Researcher: How does a small helical binder cover a site where oily and aromatic side chains lie among charged ones, without burying polar groups that have no partner? The target is a bacterial BFN domain-containing protein.

Target sequence: MDSAKQQNEPSELVALTVKQVLDDGNTDTRIVVLKNDDASVTLPIWVGSAEGNAIRLAMERVVTPRPMSHDLIRSFADHLGVRIERVVITDVKGSTYYASVAFASKGVHRTLDARPSDAIALALRADCPIYATQDVLNRRTAVHLDAWINKIDTKNIEPQQA

Starting minibinder, 66 residues: PISVARLREVGERLLRNGQFGLFEVFRVLFEAHIQDIAPKISPEVRRAYERAFRELSEAYERKVAQ

Modeller: It has to match both shape and polarity. All structures and binding effects here are computed, with no assay behind them. Each mutant is made from the best design so far, and only improvements carry forward.

Researcher: What does Asp36Ala, in the binder's second helix, do?

Modeller: Predicted affinity is about the same, so Asp36 stays. Neither side chain makes a lasting contact with the target, which probably explains why removing the charge matters little.

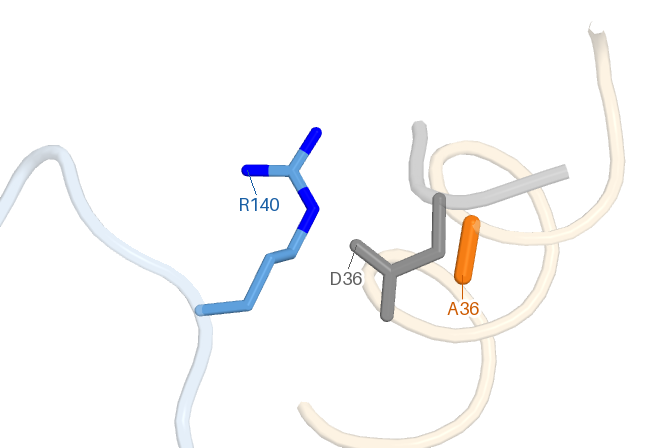
Asp36Ala near target Arg140, with the old side chain gray, the new one orange and the target blue. Dashes in these pictures mark polar contacts in a single prediction; some don't hold up in repeat predictions, and the text doesn't count them.

Researcher: And Leu29Asn, in the same helix?

Modeller: Predicted affinity falls. Leucine rests against target Trp46, Leu145 and Trp148, whereas asparagine only grazes that region, and binder Leu22 loses contact with target Asp24 and Trp148. A polar amide seems a poor match for this oily patch.

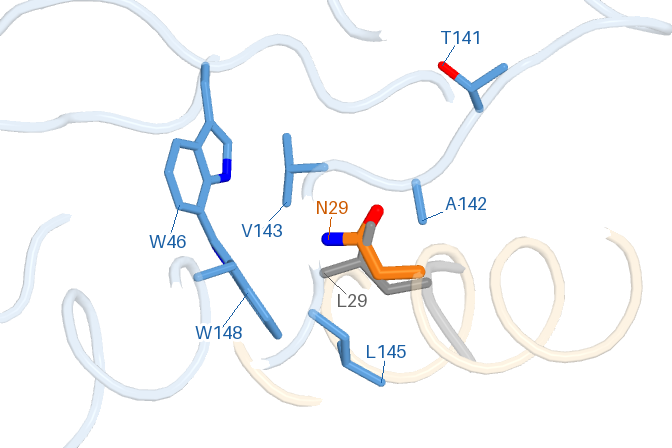
Leu29Asn with target Trp46, Leu145 and Trp148.

Researcher: What about Leu14Ala, in the first helix?

Modeller: It lowers predicted affinity. Leucine reaches target Ile157, while alanine has no consistent partner. A methyl group is probably too short to maintain that hydrophobic contact.

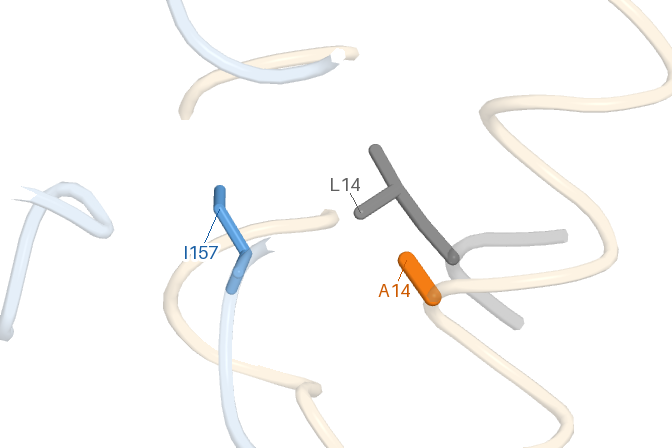
Leu14Ala beside target Ile157.

Researcher: How does Phe30Met, in the second helix, fare?

Modeller: Predicted affinity drops. Both side chains merely brush target Leu145, so the contacts don't explain the loss.

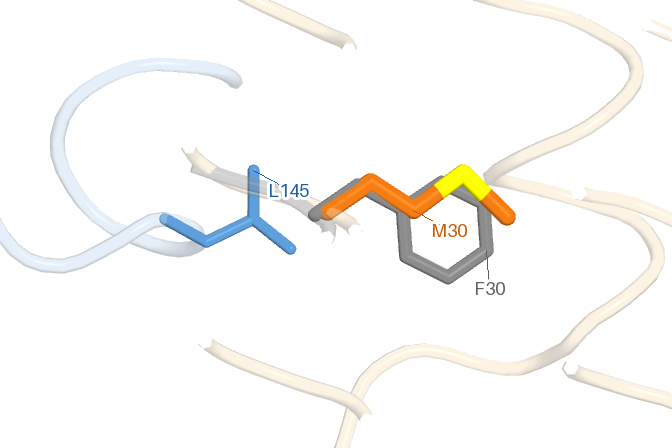
Phe30Met beside target Leu145.

Researcher: What happens with Leu29Lys?

Modeller: Predicted affinity falls. Lysine still lies against target Trp46, Leu145 and Trp148 and adds a hydrogen bond to the backbone of target Val143, but binder Leu22 loses target Asp24. The new bond may not repay the cost of drawing a charge out of water.

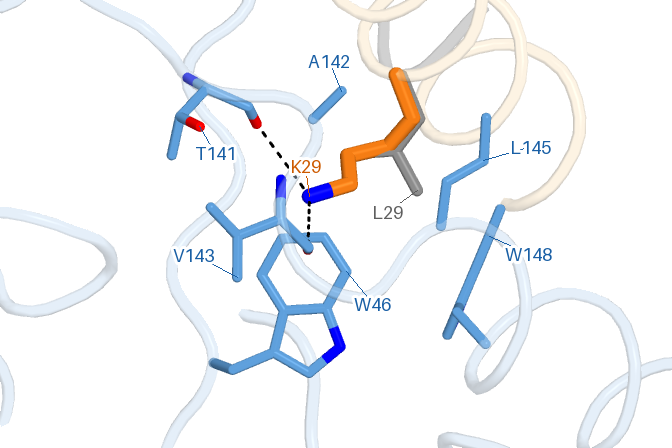
Leu29Lys with target Trp46, Val143, Leu145 and Trp148.

Researcher: And Asn17Arg, in the first helix?

Modeller: Predicted affinity rises, making this mutant the best design so far. Asparagine hydrogen-bonds to the backbone of target Ile157, while arginine only skims target Glu158. Attraction to that acid is possible, but so faint a contact doesn't account for the gain.

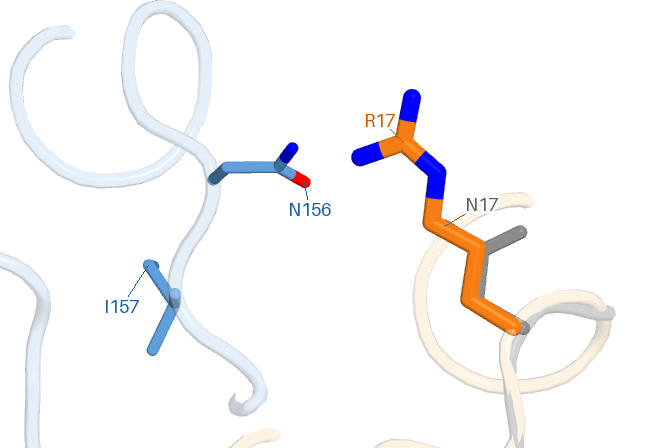
Asn17Arg near target Asn156 and Ile157.

Researcher: What does Val28Thr do in the second helix?

Modeller: Predicted affinity falls sharply. Valine sits against target Thr42 and Pro44, and threonine keeps only the proline. The side chains are similar in shape, so the likely cost is a hydroxyl replacing a methyl where the target favors a nonpolar surface.

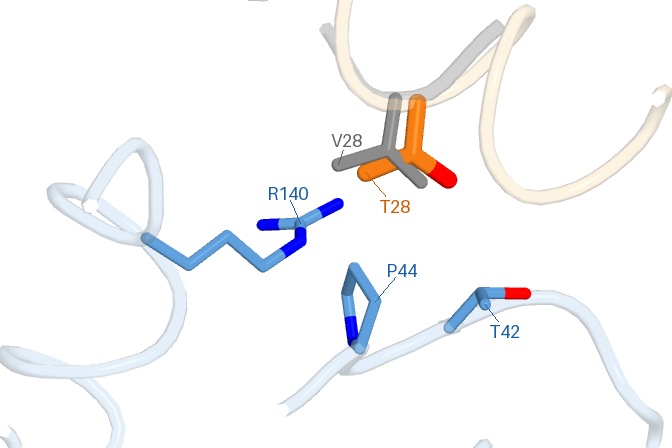
Val28Thr with target Thr42, Pro44 and Arg140.

Researcher: How about Arg13Tyr, in the first helix?

Modeller: This mutant has lower predicted affinity. Arginine's salt bridge to target Asp153 gives way to tyrosine contacts with target Ile152 and Thr154, and binder Leu7 loses target Leu145. The ring's packing apparently cannot replace the charge pair.

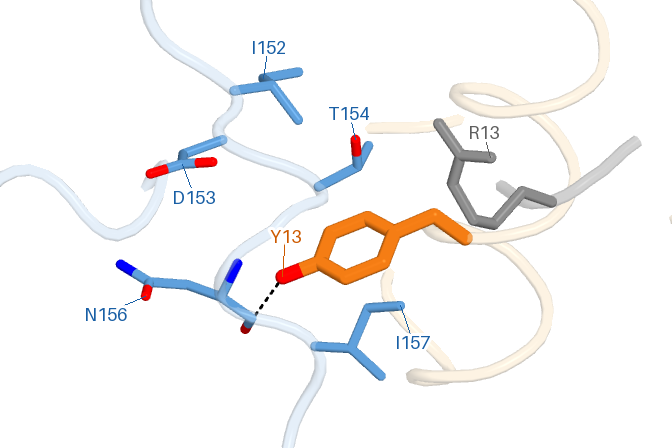
Arg13Tyr with target Ile152, Asp153 and Thr154.

Researcher: And Val25His, in the second helix?

Modeller: Predicted affinity falls. Valine nestles among target Ile31, Pro44, Trp46 and Trp148; histidine trades the proline and Trp46 for target Asp24, and the binder moves. Binder Glu31 replaces binder Glu24 as the partner of target Lys35, and binder Gln35 gains hydrogen bonds to the target backbone, but binder Phe26 and Val28 lose some packing. The larger, polar ring probably fits this spot poorly.

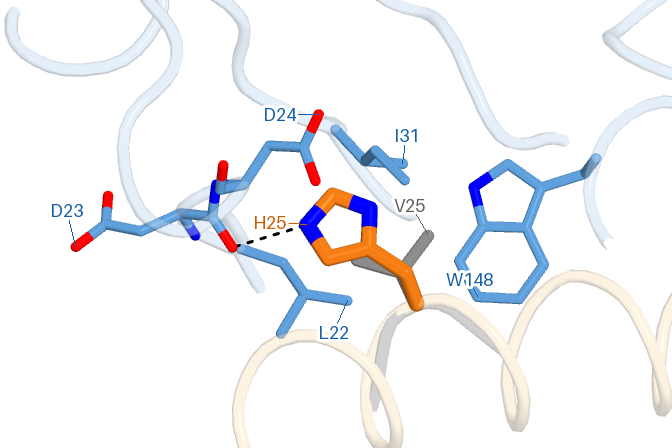
Val25His, with the old binder overlaid on the new pose, near target Asp24, Ile31 and Trp148.

Researcher: What comes of Leu29Phe?

Modeller: Predicted affinity falls steeply. Leucine contacts target Trp46, Thr141, Leu145 and Trp148, but the mutant cannot be placed reliably, so its contacts are unknown. A rigid ring may be too bulky here, even though it is hydrophobic.

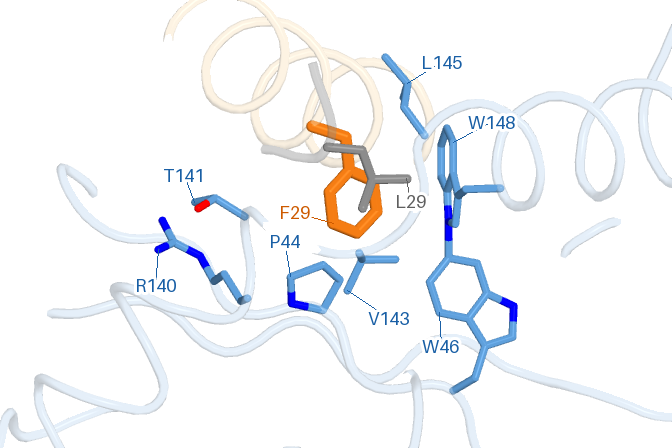
Leu29Phe with target Trp46, Thr141, Leu145 and Trp148.

Researcher: And Gln19Leu, in the loop between the helices?

Modeller: Predicted affinity rises, and the substitution joins Asn17Arg in the best design so far. Glutamine lightly touches target Ile157 and Glu158, while leucine has no regular partner. The binder settles differently: its Val25 exchanges target Pro44 and Trp46 for target Leu22 and Asp24, its Val28 gains target Val33, and its Glu24 loses the salt bridge to target Lys35. The benefit may therefore be indirect.

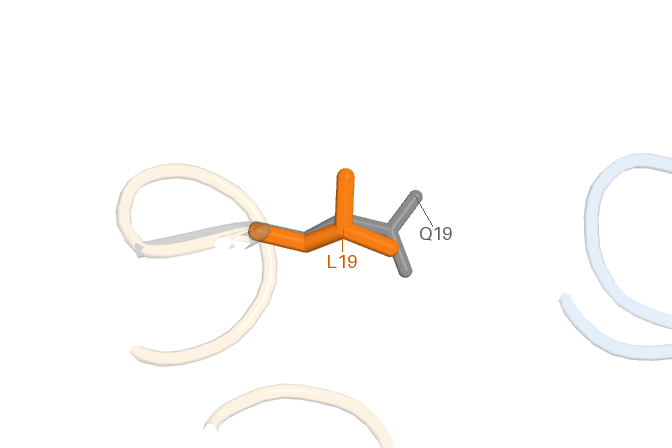
Gln19Leu, with the old binder overlaid on the new pose and no target residue near enough to draw.

Researcher: What does Arg17Tyr do?

Modeller: Predicted affinity holds roughly level, so Arg17 remains. Arginine now grazes target Asn156 and Ile157, while tyrosine leans on target Pro159. The tie suggests that positive charge is not essential here.

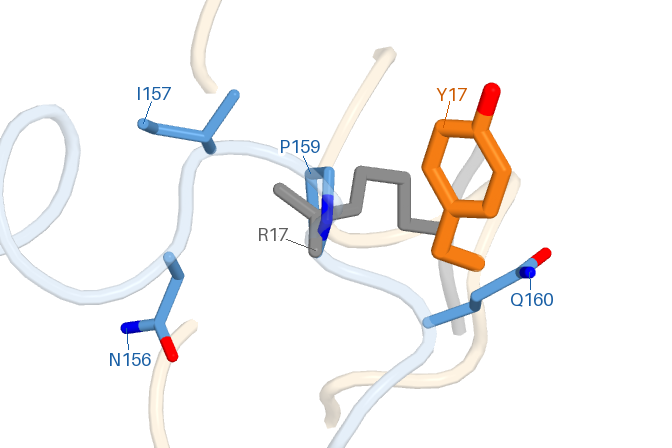
Arg17Tyr near target Asn156, Ile157 and Pro159.

Researcher: How does Phe26Met, in the second helix, fare?

Modeller: There is a large fall in predicted affinity. Phenylalanine meets target Trp148, and methionine touches both that residue and target Ile149. The binder repositions, gaining some contacts, but its Val25 loses target Leu22 and Asp24, and its Val28 loses target Val33. The aromatic ring may hold an arrangement that flexible methionine cannot.

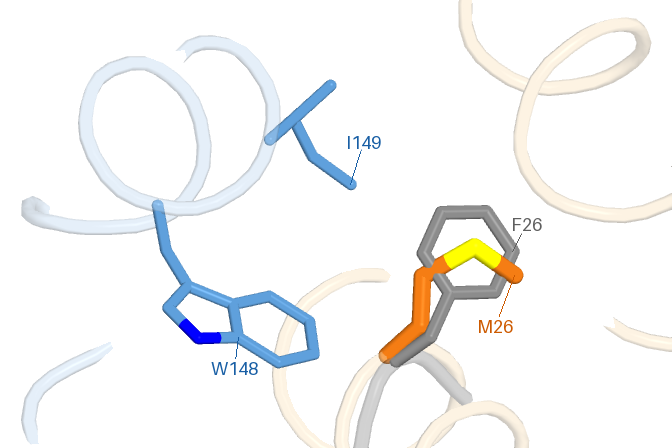
Phe26Met, with the old binder overlaid on the new pose, beside target Trp148 and Ile149.

Researcher: And Phe30Tyr?

Modeller: Predicted affinity is essentially unchanged, and Phe30 stays. Either ring makes only glancing contact with target Leu145. Since methionine does worse here, an aromatic ring may help support the binder's own fold.

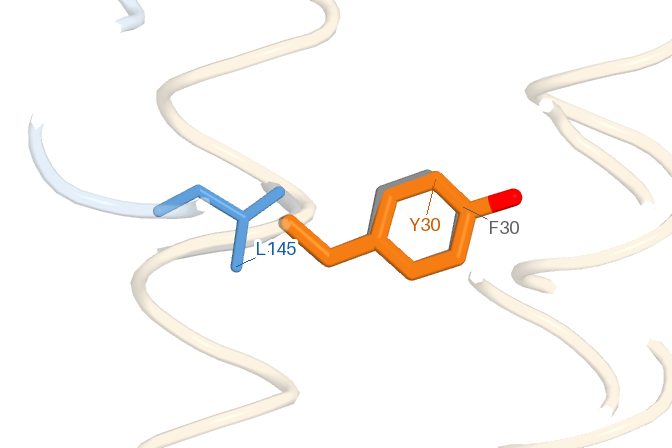
Phe30Tyr beside target Leu145.

Researcher: What about Arg6Trp, in the first helix?

Modeller: Predicted affinity falls a long way. Tryptophan lies against target Asp153 but cannot form arginine's salt bridge. The binder shifts, its Arg13 loses its own bridge to that aspartate, and contacts along the second helix rearrange. Losing these charge pairs probably outweighs the restored one between binder Glu24 and target Lys35.

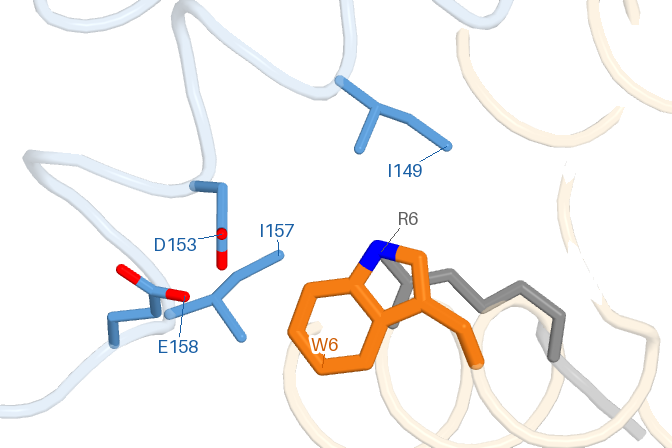
Arg6Trp with target Ile149, Asp153, Ile157 and Glu158.

Researcher: What happens with Val25Pro?

Modeller: Predicted affinity rises, and this becomes the best design so far. Valine contacts target Leu22, Asp24, Ile31 and Trp148; of these, proline keeps Asp24 and Trp148, so added contact is not the explanation. Proline is compact, unlike histidine, and its restricted backbone may steady the early part of the helix, where it is better tolerated than in the middle.

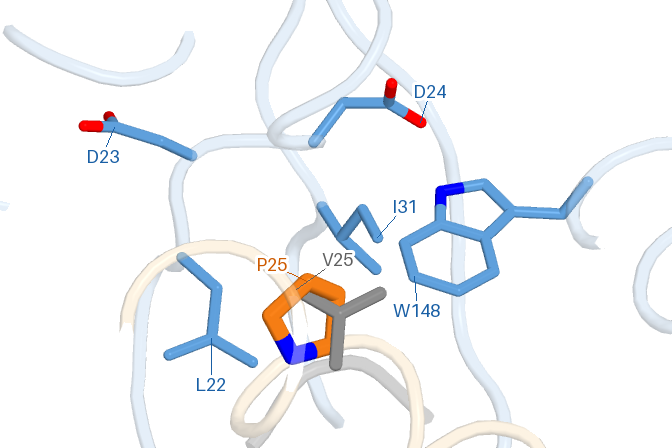
Val25Pro with target Leu22, Asp24, Ile31 and Trp148.

Researcher: And Ile2Thr, in the binder's opening loop?

Modeller: Predicted affinity goes down. Isoleucine's packing against target Leu145 and Asp146 is replaced by a hydrogen bond to that aspartate, and binder Gln35 gains one to the backbone of target Ser40. Water competes for such bonds, so they may be worth less than the lost hydrophobic cover.

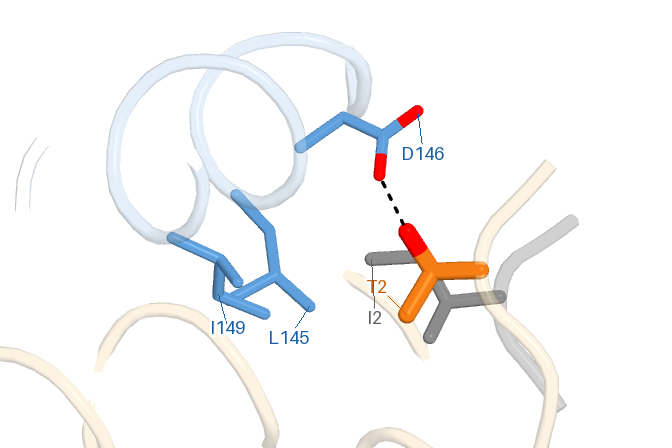
Ile2Thr with target Leu145, Asp146 and Ile149.

Researcher: How does Leu29Arg fare?

Modeller: Predicted affinity falls. Arginine keeps leucine's contacts with target Trp46, Leu145 and Trp148, loses target Pro44, and forms a salt bridge with target Asp24. Other contacts appear, but binder Leu22 loses target Gly25 and Trp148, and binder Ala32 loses target Thr42. As with lysine, a polar bond seems insufficient to offset placing a charge in oily surroundings.

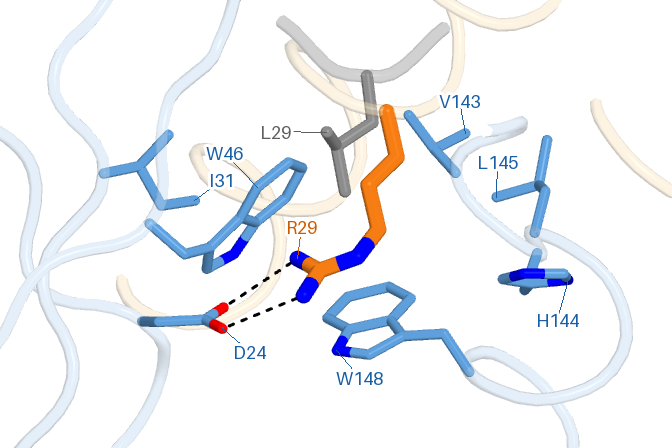
Leu29Arg with target Asp24, Trp46, Leu145 and Trp148.

Researcher: What does Gln35Thr do in the second helix?

Modeller: It lowers predicted affinity. Glutamine lies along target Ser40, Val41 and Thr42, hydrogen-bonding to the backbone of target Ala39 and to both backbone and side chain of Thr42. Threonine retains the Thr42 backbone bond and adds one to target Arg140, while binder Pro25 gains target Leu22. The shorter side chain probably cannot span glutamine's network.

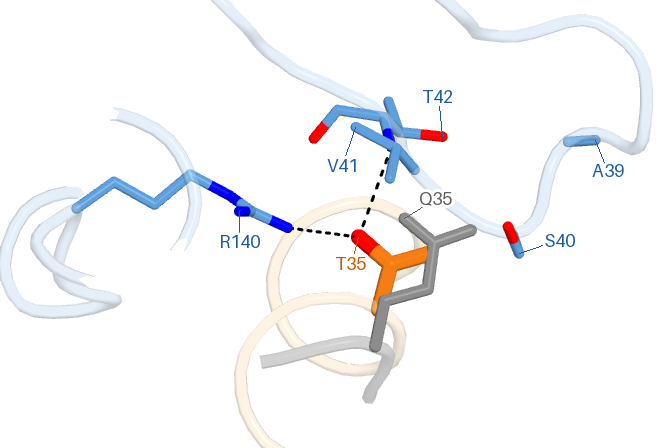
Gln35Thr with target Ala39, Ser40, Val41, Thr42 and Arg140.

Researcher: Which design is best overall?

Modeller: The one carrying Asn17Arg, Gln19Leu and Val25Pro. Its predicted affinity is far above that of the starting design, and its interface is modelled with confidence.

Final sequence: PISVARLREVGERLLRRGLFGLFEPFRVLFEAHIQDIAPKISPEVRRAYERAFRELSEAYERKVAQ

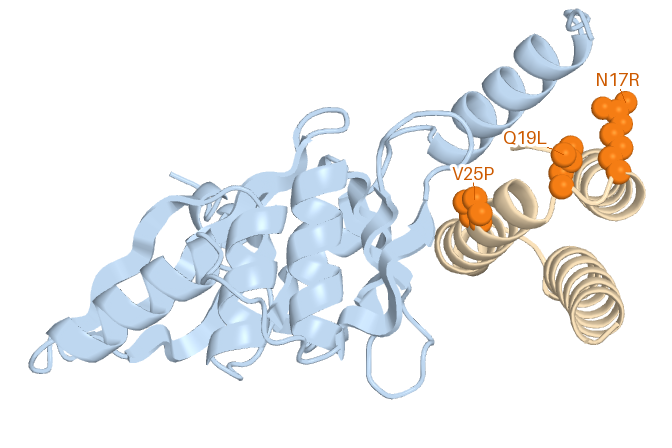
The final complex, with the target pale blue, the binder pale orange and the changed side chains as orange spheres.

Researcher: So what does this target want from a binder?

Modeller: The predictions favor a closely fitted nonpolar core. That means leucine at binder position 29 against target Trp46, Leu145 and Trp148, an aromatic ring at 26, valine at 28 and compact proline at 25. Hydrophobic side chains at binder positions 2 and 14 extend the cover along the target's helix.

Around that core, they favor arginines at binder positions 6 and 13 paired with target Asp153, and a long amide at 35 reaching the target backbone. Leucine at binder position 19, arginine or tyrosine at 17 and an aromatic ring at 30 are also preferred, though direct contacts explain little of this.

The predictions argue against polar, charged or oversized side chains in the core, and against trading the arginine salt bridges for ring packing. A new hydrogen bond or salt bridge often fails to raise predicted affinity when it comes at the expense of a good hydrophobic fit.